Interviewer: The target is a 2Fe-2S ferredoxin-type domain-containing protein from Pseudomonadota.

Target sequence: MARLPKSHRLTIANARQTIDCAANQTILEAAIAAGIDYPYACATGNCGTCTSRLDFGKVTLLPRNDACLSPQQIKARQTLACRARPRSDLTVTWLSRAER

Starting binder sequence: GIEVKEYKNAIIASVNLPGYGEVKVIAPKKYKDLVVKEAEKFKKADPASFEKMAKSPELYERAMKAYAYANENGEASPEAIKFQFLNNVLLRR

Structure prediction before any mutation:
Amino acid sequence: MARLPKSHRLTIANARQTIDCAANQTILEAAIAAGIDYPYACATGNCGTCTSRLDFGKVTLLPRNDACLSPQQIKARQTLACRARPRSDLTVTWLSRAER
Amino acid sequence: GIEVKEYKNAIIASVNLPGYGEVKVIAPKKYKDLVVKEAEKFKKADPASFEKMAKSPELYERAMKAYAYANENGEASPEAIKFQFLNNVLLRR
Repeated sequence: MARLPKSHRLTIANARQTIDCAANQTILEAAIAAGIDYPYACATGNCGTCTSRLDFGKVTLLPRNDACLSPQQIKARQTLACRARPRSDLTVTWLSRAER
Repeated sequence: GIEVKEYKNAIIASVNLPGYGEVKVIAPKKYKDLVVKEAEKFKKADPASFEKMAKSPELYERAMKAYAYANENGEASPEAIKFQFLNNVLLRR
């Protein structure tokens, strides 16, 4: 049997949906593929529009502008959905500008 | 070539750029033609020019302004979409 990419459960609390997110997908990519209107603008980790709280789970972050995700935000378990790949099942809540 | 996958509210375009590998761009469906046009420009460009562009303070400032505007308004603009290509190639500030 050919090796299948790891897949994780991704719960997007704002959308009240749980979808599959492959280990080689970002949260944003999986949300778009599932038809969920996840907030984004730059999609490159440079604007912060996709900022989300990790309510549960762990991610690996792709290269991004460090100014868009401060140490304080990381300590508060915030991430960038456009740069985050799952390392476990995840629950995320996208954040408004005021909530970041 | 350029591979474009269309979804309910967005596209994800994958472009293999010589010297830089696969680049992915995410945009609203209404900007599909813009994404394809920009991808063709980057496919034809001299790869050395990307490094010069990535080090340009003027282009960096324009990109940051486009990103700030997009964040404030929650909406991708044509300018921000164009800068996805440069960012995915060389822009890492």

Designer: However plausible they seem, all the structures and binding effects here are computed, not measured.

Interviewer: What happens with lysine in place of the binder's Pro18 and asparagine in place of Ala80?

Designer: The mutant scores above the starting design and becomes the incumbent, keeping both substitutions. Loop position 18 stays clear of the target either way. In helix 4, Asn80 just reaches the target's Cys42, which alanine does not, and the backbone of binder Ala70 gains a hydrogen bond to the target's Thr49. Either contact may help, but neither substitution can claim the credit alone.

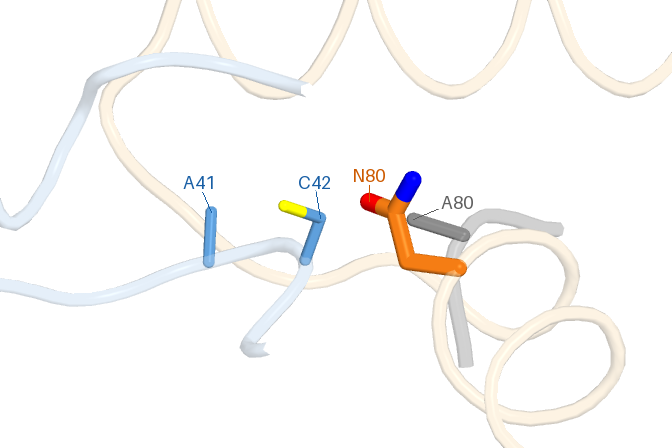
Asparagine in place of Ala80 near the target's Ala41 and Cys42, with the old side chain gray, the new one orange and target residues blue. These views use one predicted model apiece and draw its polar contacts as dashes; some don't hold up in repeat predictions, and the text doesn't count them.

Interviewer: And lysine in place of Ile12, with tyrosine in place of Asn87?

Designer: Predicted affinity falls. On strand 2, Ile12 lies against the target's Glu29 and Ile32, whereas lysine only grazes Glu29 and forms no salt bridge. In helix 4, Asn87 rests on the target's Thr44 and hydrogen-bonds to Asn46; the bulkier tyrosine merely brushes Asn46. Both losses could matter.

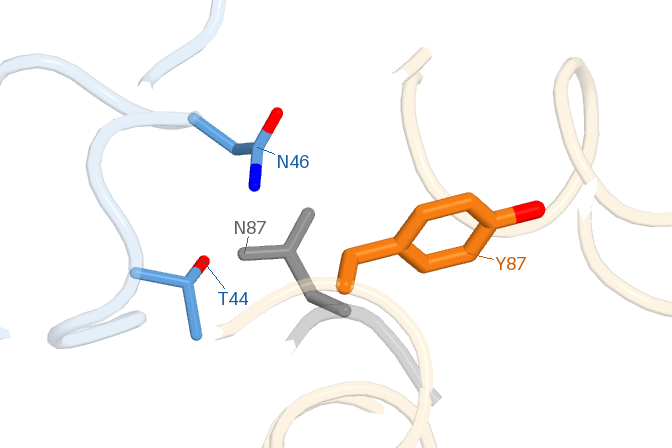
Tyrosine in place of Asn87, with the target's Thr44 and Asn46.

Interviewer: What about methionine in place of Tyr67, in helix 3, and alanine in place of Asn80?

Designer: This scores below the incumbent. Methionine meets the target's Cys42 and Asn46 just as tyrosine does, while returning to Ala80 removes a light touch on Cys42. A flexible chain may fit less snugly than a ring, but the contacts say little about the drop.

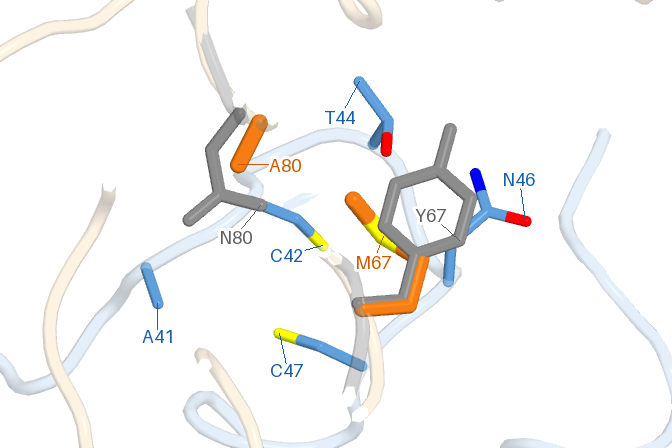
Methionine in place of Tyr67 and alanine in place of Asn80, around the target's Ala41, Cys42, Thr44, Asn46 and Cys47.

Interviewer: How do glutamine in place of Asn9 and glutamine in place of Glu75 fare, both in loops?

Designer: They lower predicted affinity. Asn9 hydrogen-bonds to the target's backbone at Gly35; the longer glutamine bonds at Ile36 instead and leans on Ile32 and Gly35. Position 75 loses its charge and its faint contact with the target's Tyr40, still grazing Ala41. These shifts offer no clear explanation.

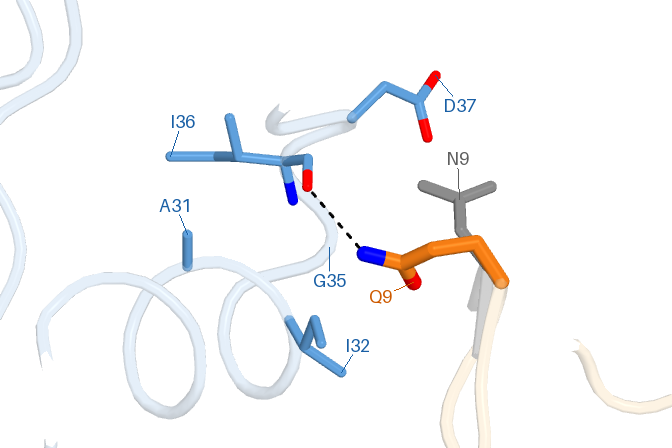
Glutamine in place of Asn9, with the target's Ala31, Ile32, Gly35, Ile36 and Asp37.

Interviewer: Suppose the binder has leucine in place of Ile26 and serine in place of Tyr67?

Designer: It scores far below the incumbent. On strand 3, Ile26 covers the target's hydrophobic Leu28, Ile32 and Tyr40; leucine, branched differently, misses Tyr40. Little Ser67 keeps the target's Asn46 but trades Cys42 for Cys47, and binder Ala70 loses its hold on Cys47 and Thr49. The fit probably loosens in both places.

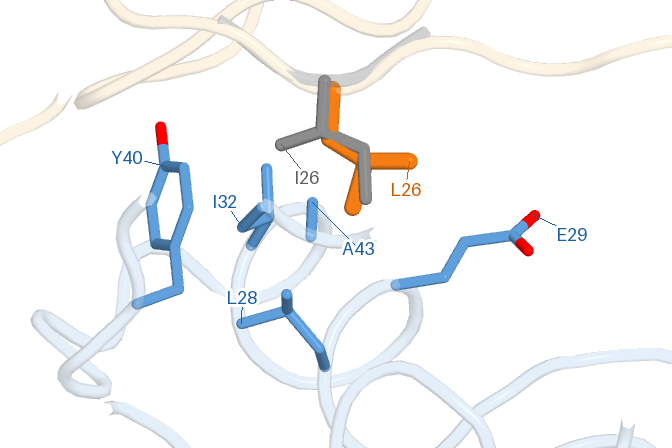
Leucine in place of Ile26, among the target's Leu28, Glu29, Ile32, Tyr40 and Ala43.

Interviewer: What comes of leucine in place of Ala10 and leucine in place of Lys24?

Designer: Predicted affinity falls sharply, and the mutant cannot be placed reliably on the target. In the incumbent, loop residue Ala10 touches the target's Ile32, and Lys24 on strand 3 forms a salt bridge with Glu29. Leucine cannot pair with that charge, but without a trustworthy structure the cause stays open.

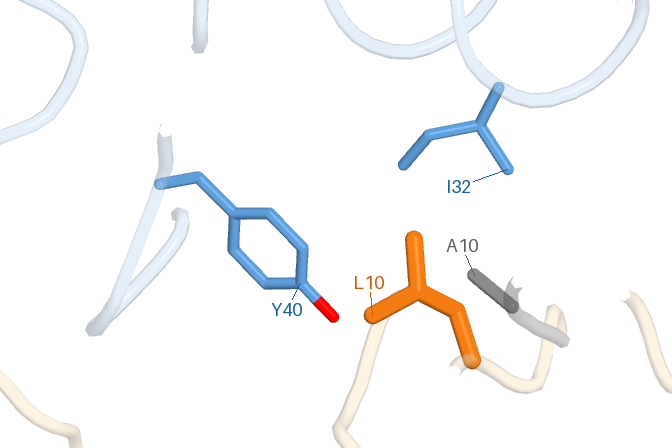
Leucine in place of Ala10, with the target's Ile32 and Tyr40.

Interviewer: And leucine in place of Ala76, together with phenylalanine in place of Gln84?

Designer: That pair lands far below the incumbent. Loop position 76 touches the target's Ala41 either way. In helix 4, Gln84 hydrogen-bonds to the backbone of the target's Cys42 and lies against Thr44. Phenylalanine contacts Cys42 but has no polar group to offer it, and leaves Thr44. Binder Asn71 also loses its hydrogen bonds to the target's Arg97. Lost polar contacts are a plausible cause.

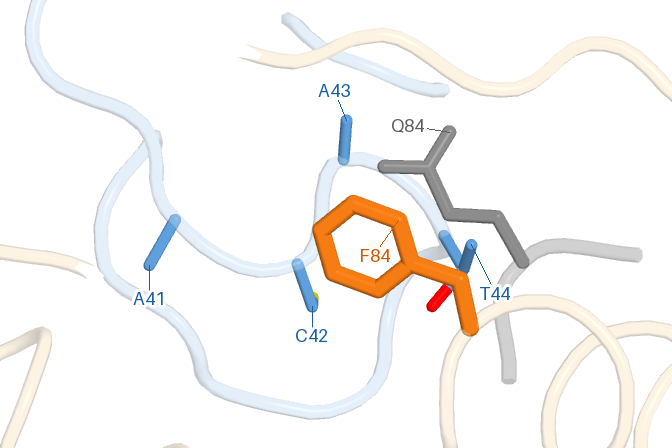
Phenylalanine in place of Gln84, beside the target's Ala41, Cys42, Ala43 and Thr44.

Interviewer: What does methionine in place of Tyr67 do alongside proline in place of Ala76?

Designer: Predicted affinity drops steeply. Proline retains alanine's contact with the target's Ala41, but here Met67 reaches only Asn46, giving up Cys42. Binder Ala70 moves from the target's Cys47 and Thr49 to Ala41, and binder Asn9 loses its bond to Gly35. Every mutant lacking Tyr67 so far scores lower, which casts suspicion on removing the ring.

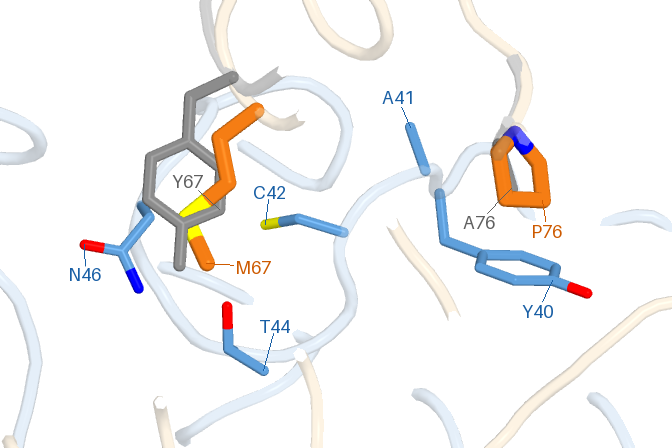
Methionine in place of Tyr67 and proline in place of Ala76, with the target's Tyr40, Ala41, Cys42, Thr44 and Asn46.

Interviewer: How about valine in place of Gly74 and tryptophan in place of Ala76, in the same loop?

Designer: The mutant scores far below the incumbent. Gly74 skims the target's Tyr40, Ala41 and Thr49, while valine makes no lasting contact. Trp76 adds contact with Tyr40 and a hydrogen bond to the Ala41 backbone, yet binder Ala70 comes away from Cys47 and Thr49. A branched residue and a large ring may distort this loop.

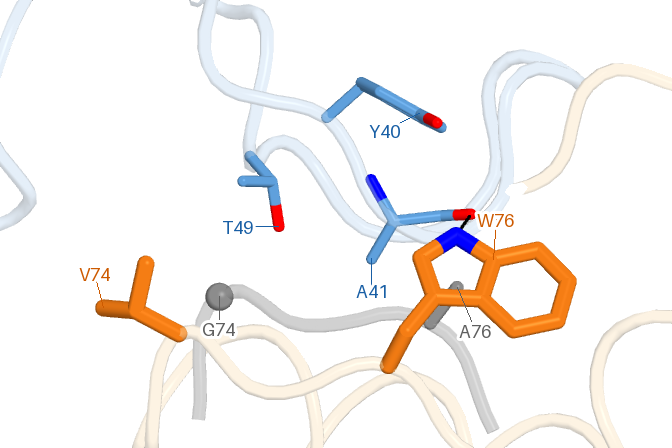
Tryptophan in place of Ala76 and valine in place of Gly74, near the target's Tyr40, Ala41 and Thr49.

Interviewer: What follows from lysine in place of Asn71, in helix 3, with proline in place of Ala76?

Designer: Predicted affinity rises, and both substitutions pass into a new incumbent. Asn71 hydrogen-bonds to the target's Arg97; lysine instead lies along Cys47 and bonds to its backbone, despite the like charge of the target's Arg100 nearby. Pro76 now touches Tyr40 as well as Ala41, and may stiffen the loop. Since proline also appears in a much poorer mutant, its effect has to be read with its partner.

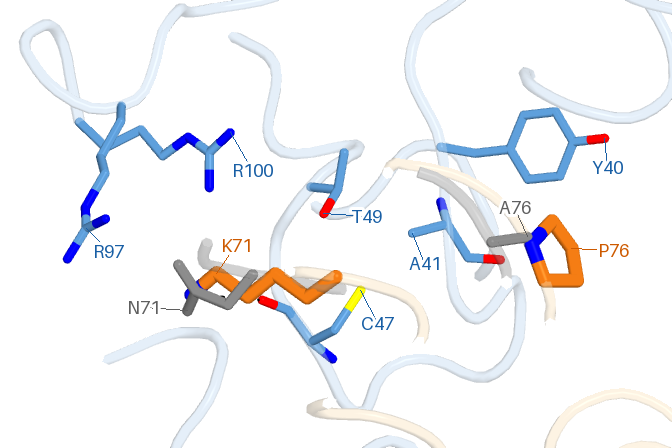
Lysine in place of Asn71 and proline in place of Ala76, with the target's Tyr40, Ala41, Cys47, Thr49, Arg97 and Arg100.

Interviewer: From there, what about glutamine in place of Lys71 and serine in place of Gln84?

Designer: The result is far below the incumbent. Gln71 only brushes the target's Cys47, Thr49 and Arg97, and Ser84 only skims Cys42 and Thr44. The hydrogen bonds to the Cys47 and Cys42 backbones both vanish, probably because the shorter side chains lack the reach.

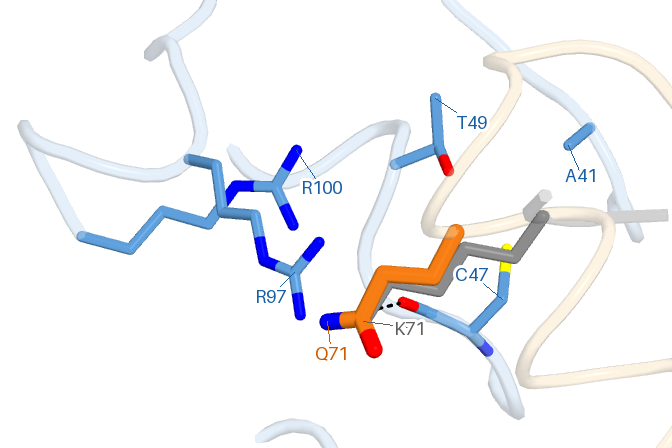
Glutamine in place of Lys71, with the target's Ala41, Cys47, Thr49, Arg97 and Arg100.

Interviewer: And phenylalanine in place of Tyr7, plus phenylalanine in place of Tyr60?

Designer: Predicted affinity goes down. Each substitution removes just a hydroxyl. Loop position 7 still sits against the target's Ile32 and Ala33, while position 60, in helix 3, loses a marginal contact with Asn65. So small a difference leaves the fall unexplained.

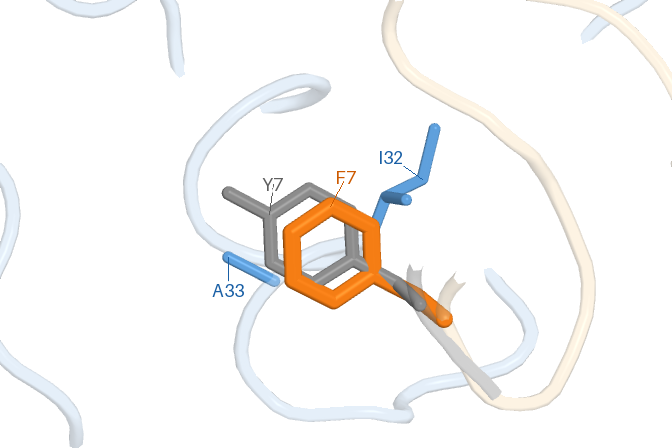
Phenylalanine in place of Tyr7, beside the target's Ile32 and Ala33.

Interviewer: What if it is lysine in place of Tyr7, with alanine in place of Met64?

Designer: The mutant scores about level with the incumbent, which stays. Lys7 keeps the target's Ala33 but not Ile32, and in helix 3 Ala64 gives up methionine's slight contacts with Asn46 and Asn65. Binder Lys24 also loses its salt bridge to Glu29, so neither that bridge nor a ring at position 7 appears essential.

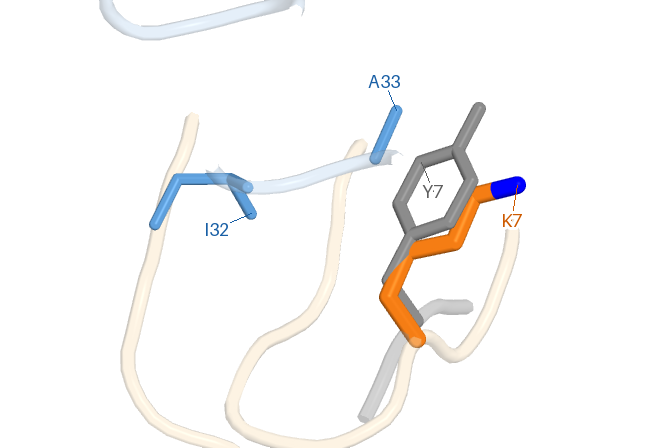
Lysine in place of Tyr7, with the target's Ile32 and Ala33.

Interviewer: How do lysine in place of Asn9 and tryptophan in place of Ala10 do?

Designer: Predicted affinity is essentially unchanged, and neither is kept. Asn9 now only grazes the target's Gly35 and Asp37, whereas lysine forms a salt bridge with Asp37. Trp10 adds Tyr40 to alanine's contact with Ile32, though binder Lys8 leaves Gly35. There is evidently room for bulk here, but added contacts need not bring a gain.

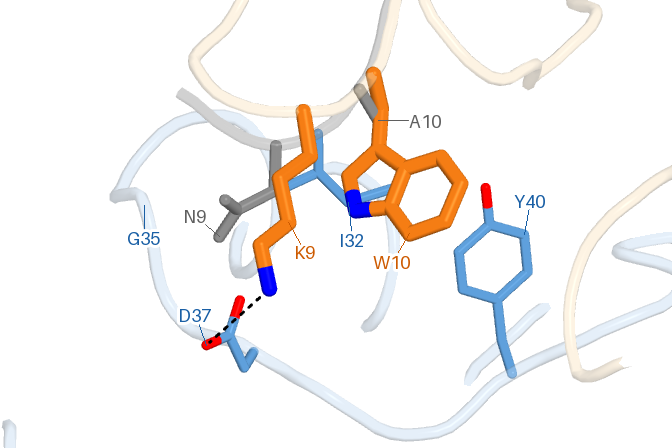
Tryptophan in place of Ala10 and lysine in place of Asn9, with the target's Ile32, Gly35, Asp37 and Tyr40.

Interviewer: What about methionine in place of Glu75 and valine in place of Gln84?

Designer: There is a large fall in predicted affinity. Met75 still brushes the target's Ala41 but no longer Tyr40. Valine keeps glutamine's contact with Thr44 but cannot hydrogen-bond to the Cys42 backbone. Phenylalanine, serine and valine all lose that bond in much poorer mutants, which points to Gln84, although each comes with another substitution.

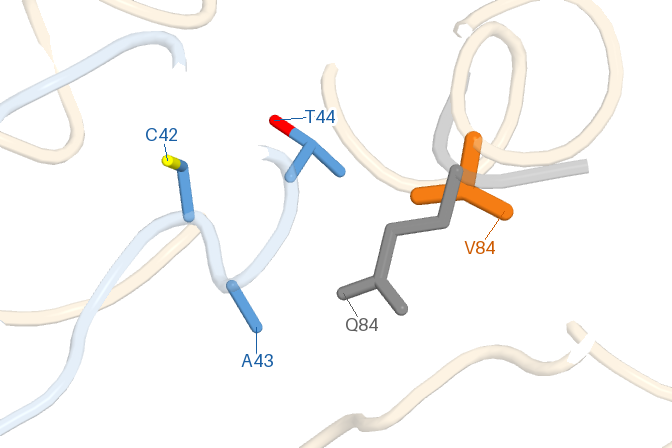
Valine in place of Gln84, beside the target's Cys42, Ala43 and Thr44.

Interviewer: And glutamine in place of Gly74, with methionine in place of Phe83?

Designer: This scores above the incumbent and replaces it. Where glycine only skims the target's Tyr40 and Ala41, glutamine stretches along Thr49 and Arg97 and hydrogen-bonds to Arg100. Unlike valine, it has the length and polar tip to suit those arginines. Binder Tyr67 gains a hydrogen bond to Asn46 but leaves Cys42, and Lys71 eases off Cys47. Position 83, in helix 4, stays clear of the target, so Gln74 is the likelier contributor, though not tested alone.

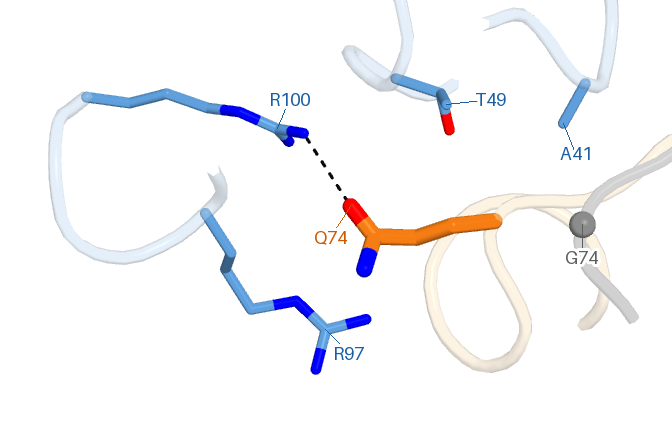
Glutamine in place of Gly74, with the target's Ala41, Thr49, Arg97 and Arg100.

Interviewer: Which design is best overall?

Designer: That last mutant, which scores far above the start and has a confidently predicted interface. It carries Lys18, Lys71, Gln74, Pro76, Asn80 and Met83.

Final sequence: GIEVKEYKNAIIASVNLKGYGEVKVIAPKKYKDLVVKEAEKFKKADPASFEKMAKSPELYERAMKAYAYAKENQEPSPENIKMQFLNNVLLRR

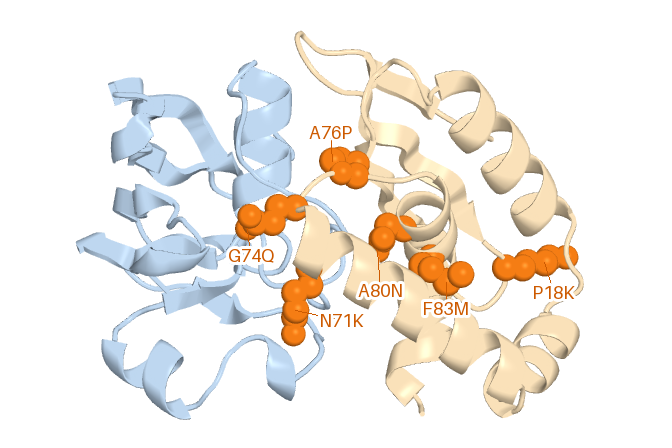
The final complex, with the target pale blue, the binder pale orange and the side chains that differ from the start as orange spheres.

Interviewer: So what does this target want from a binder?

Designer: The predictions favor hydrophobic cover for the target's Leu28, Ile32 and Tyr40, supplied by isoleucines at binder positions 12 and 26. Positions 7, 9 and 10 nearby tolerate some variety.

Along the target's loop from Tyr40 to Thr49, they favor compact proline at binder position 76, asparagine at 80, and tyrosine at 67 and asparagine at 87 to hydrogen-bond with Asn46. Glutamine is preferred at 84, though the final model shows it against Ala43 and Thr44 without its earlier bond to Cys42. Toward the target's Arg97 and Arg100, they favor long polar side chains, lysine at 71 and glutamine at 74.

Since the substitutions come in pairs, the cautions are inferences: avoid replacing Tyr67 or Gln84, shortening Lys71, crowding the loop at 74 and 76 with bulky hydrophobic residues, or trading a well-placed hydrogen bond for size.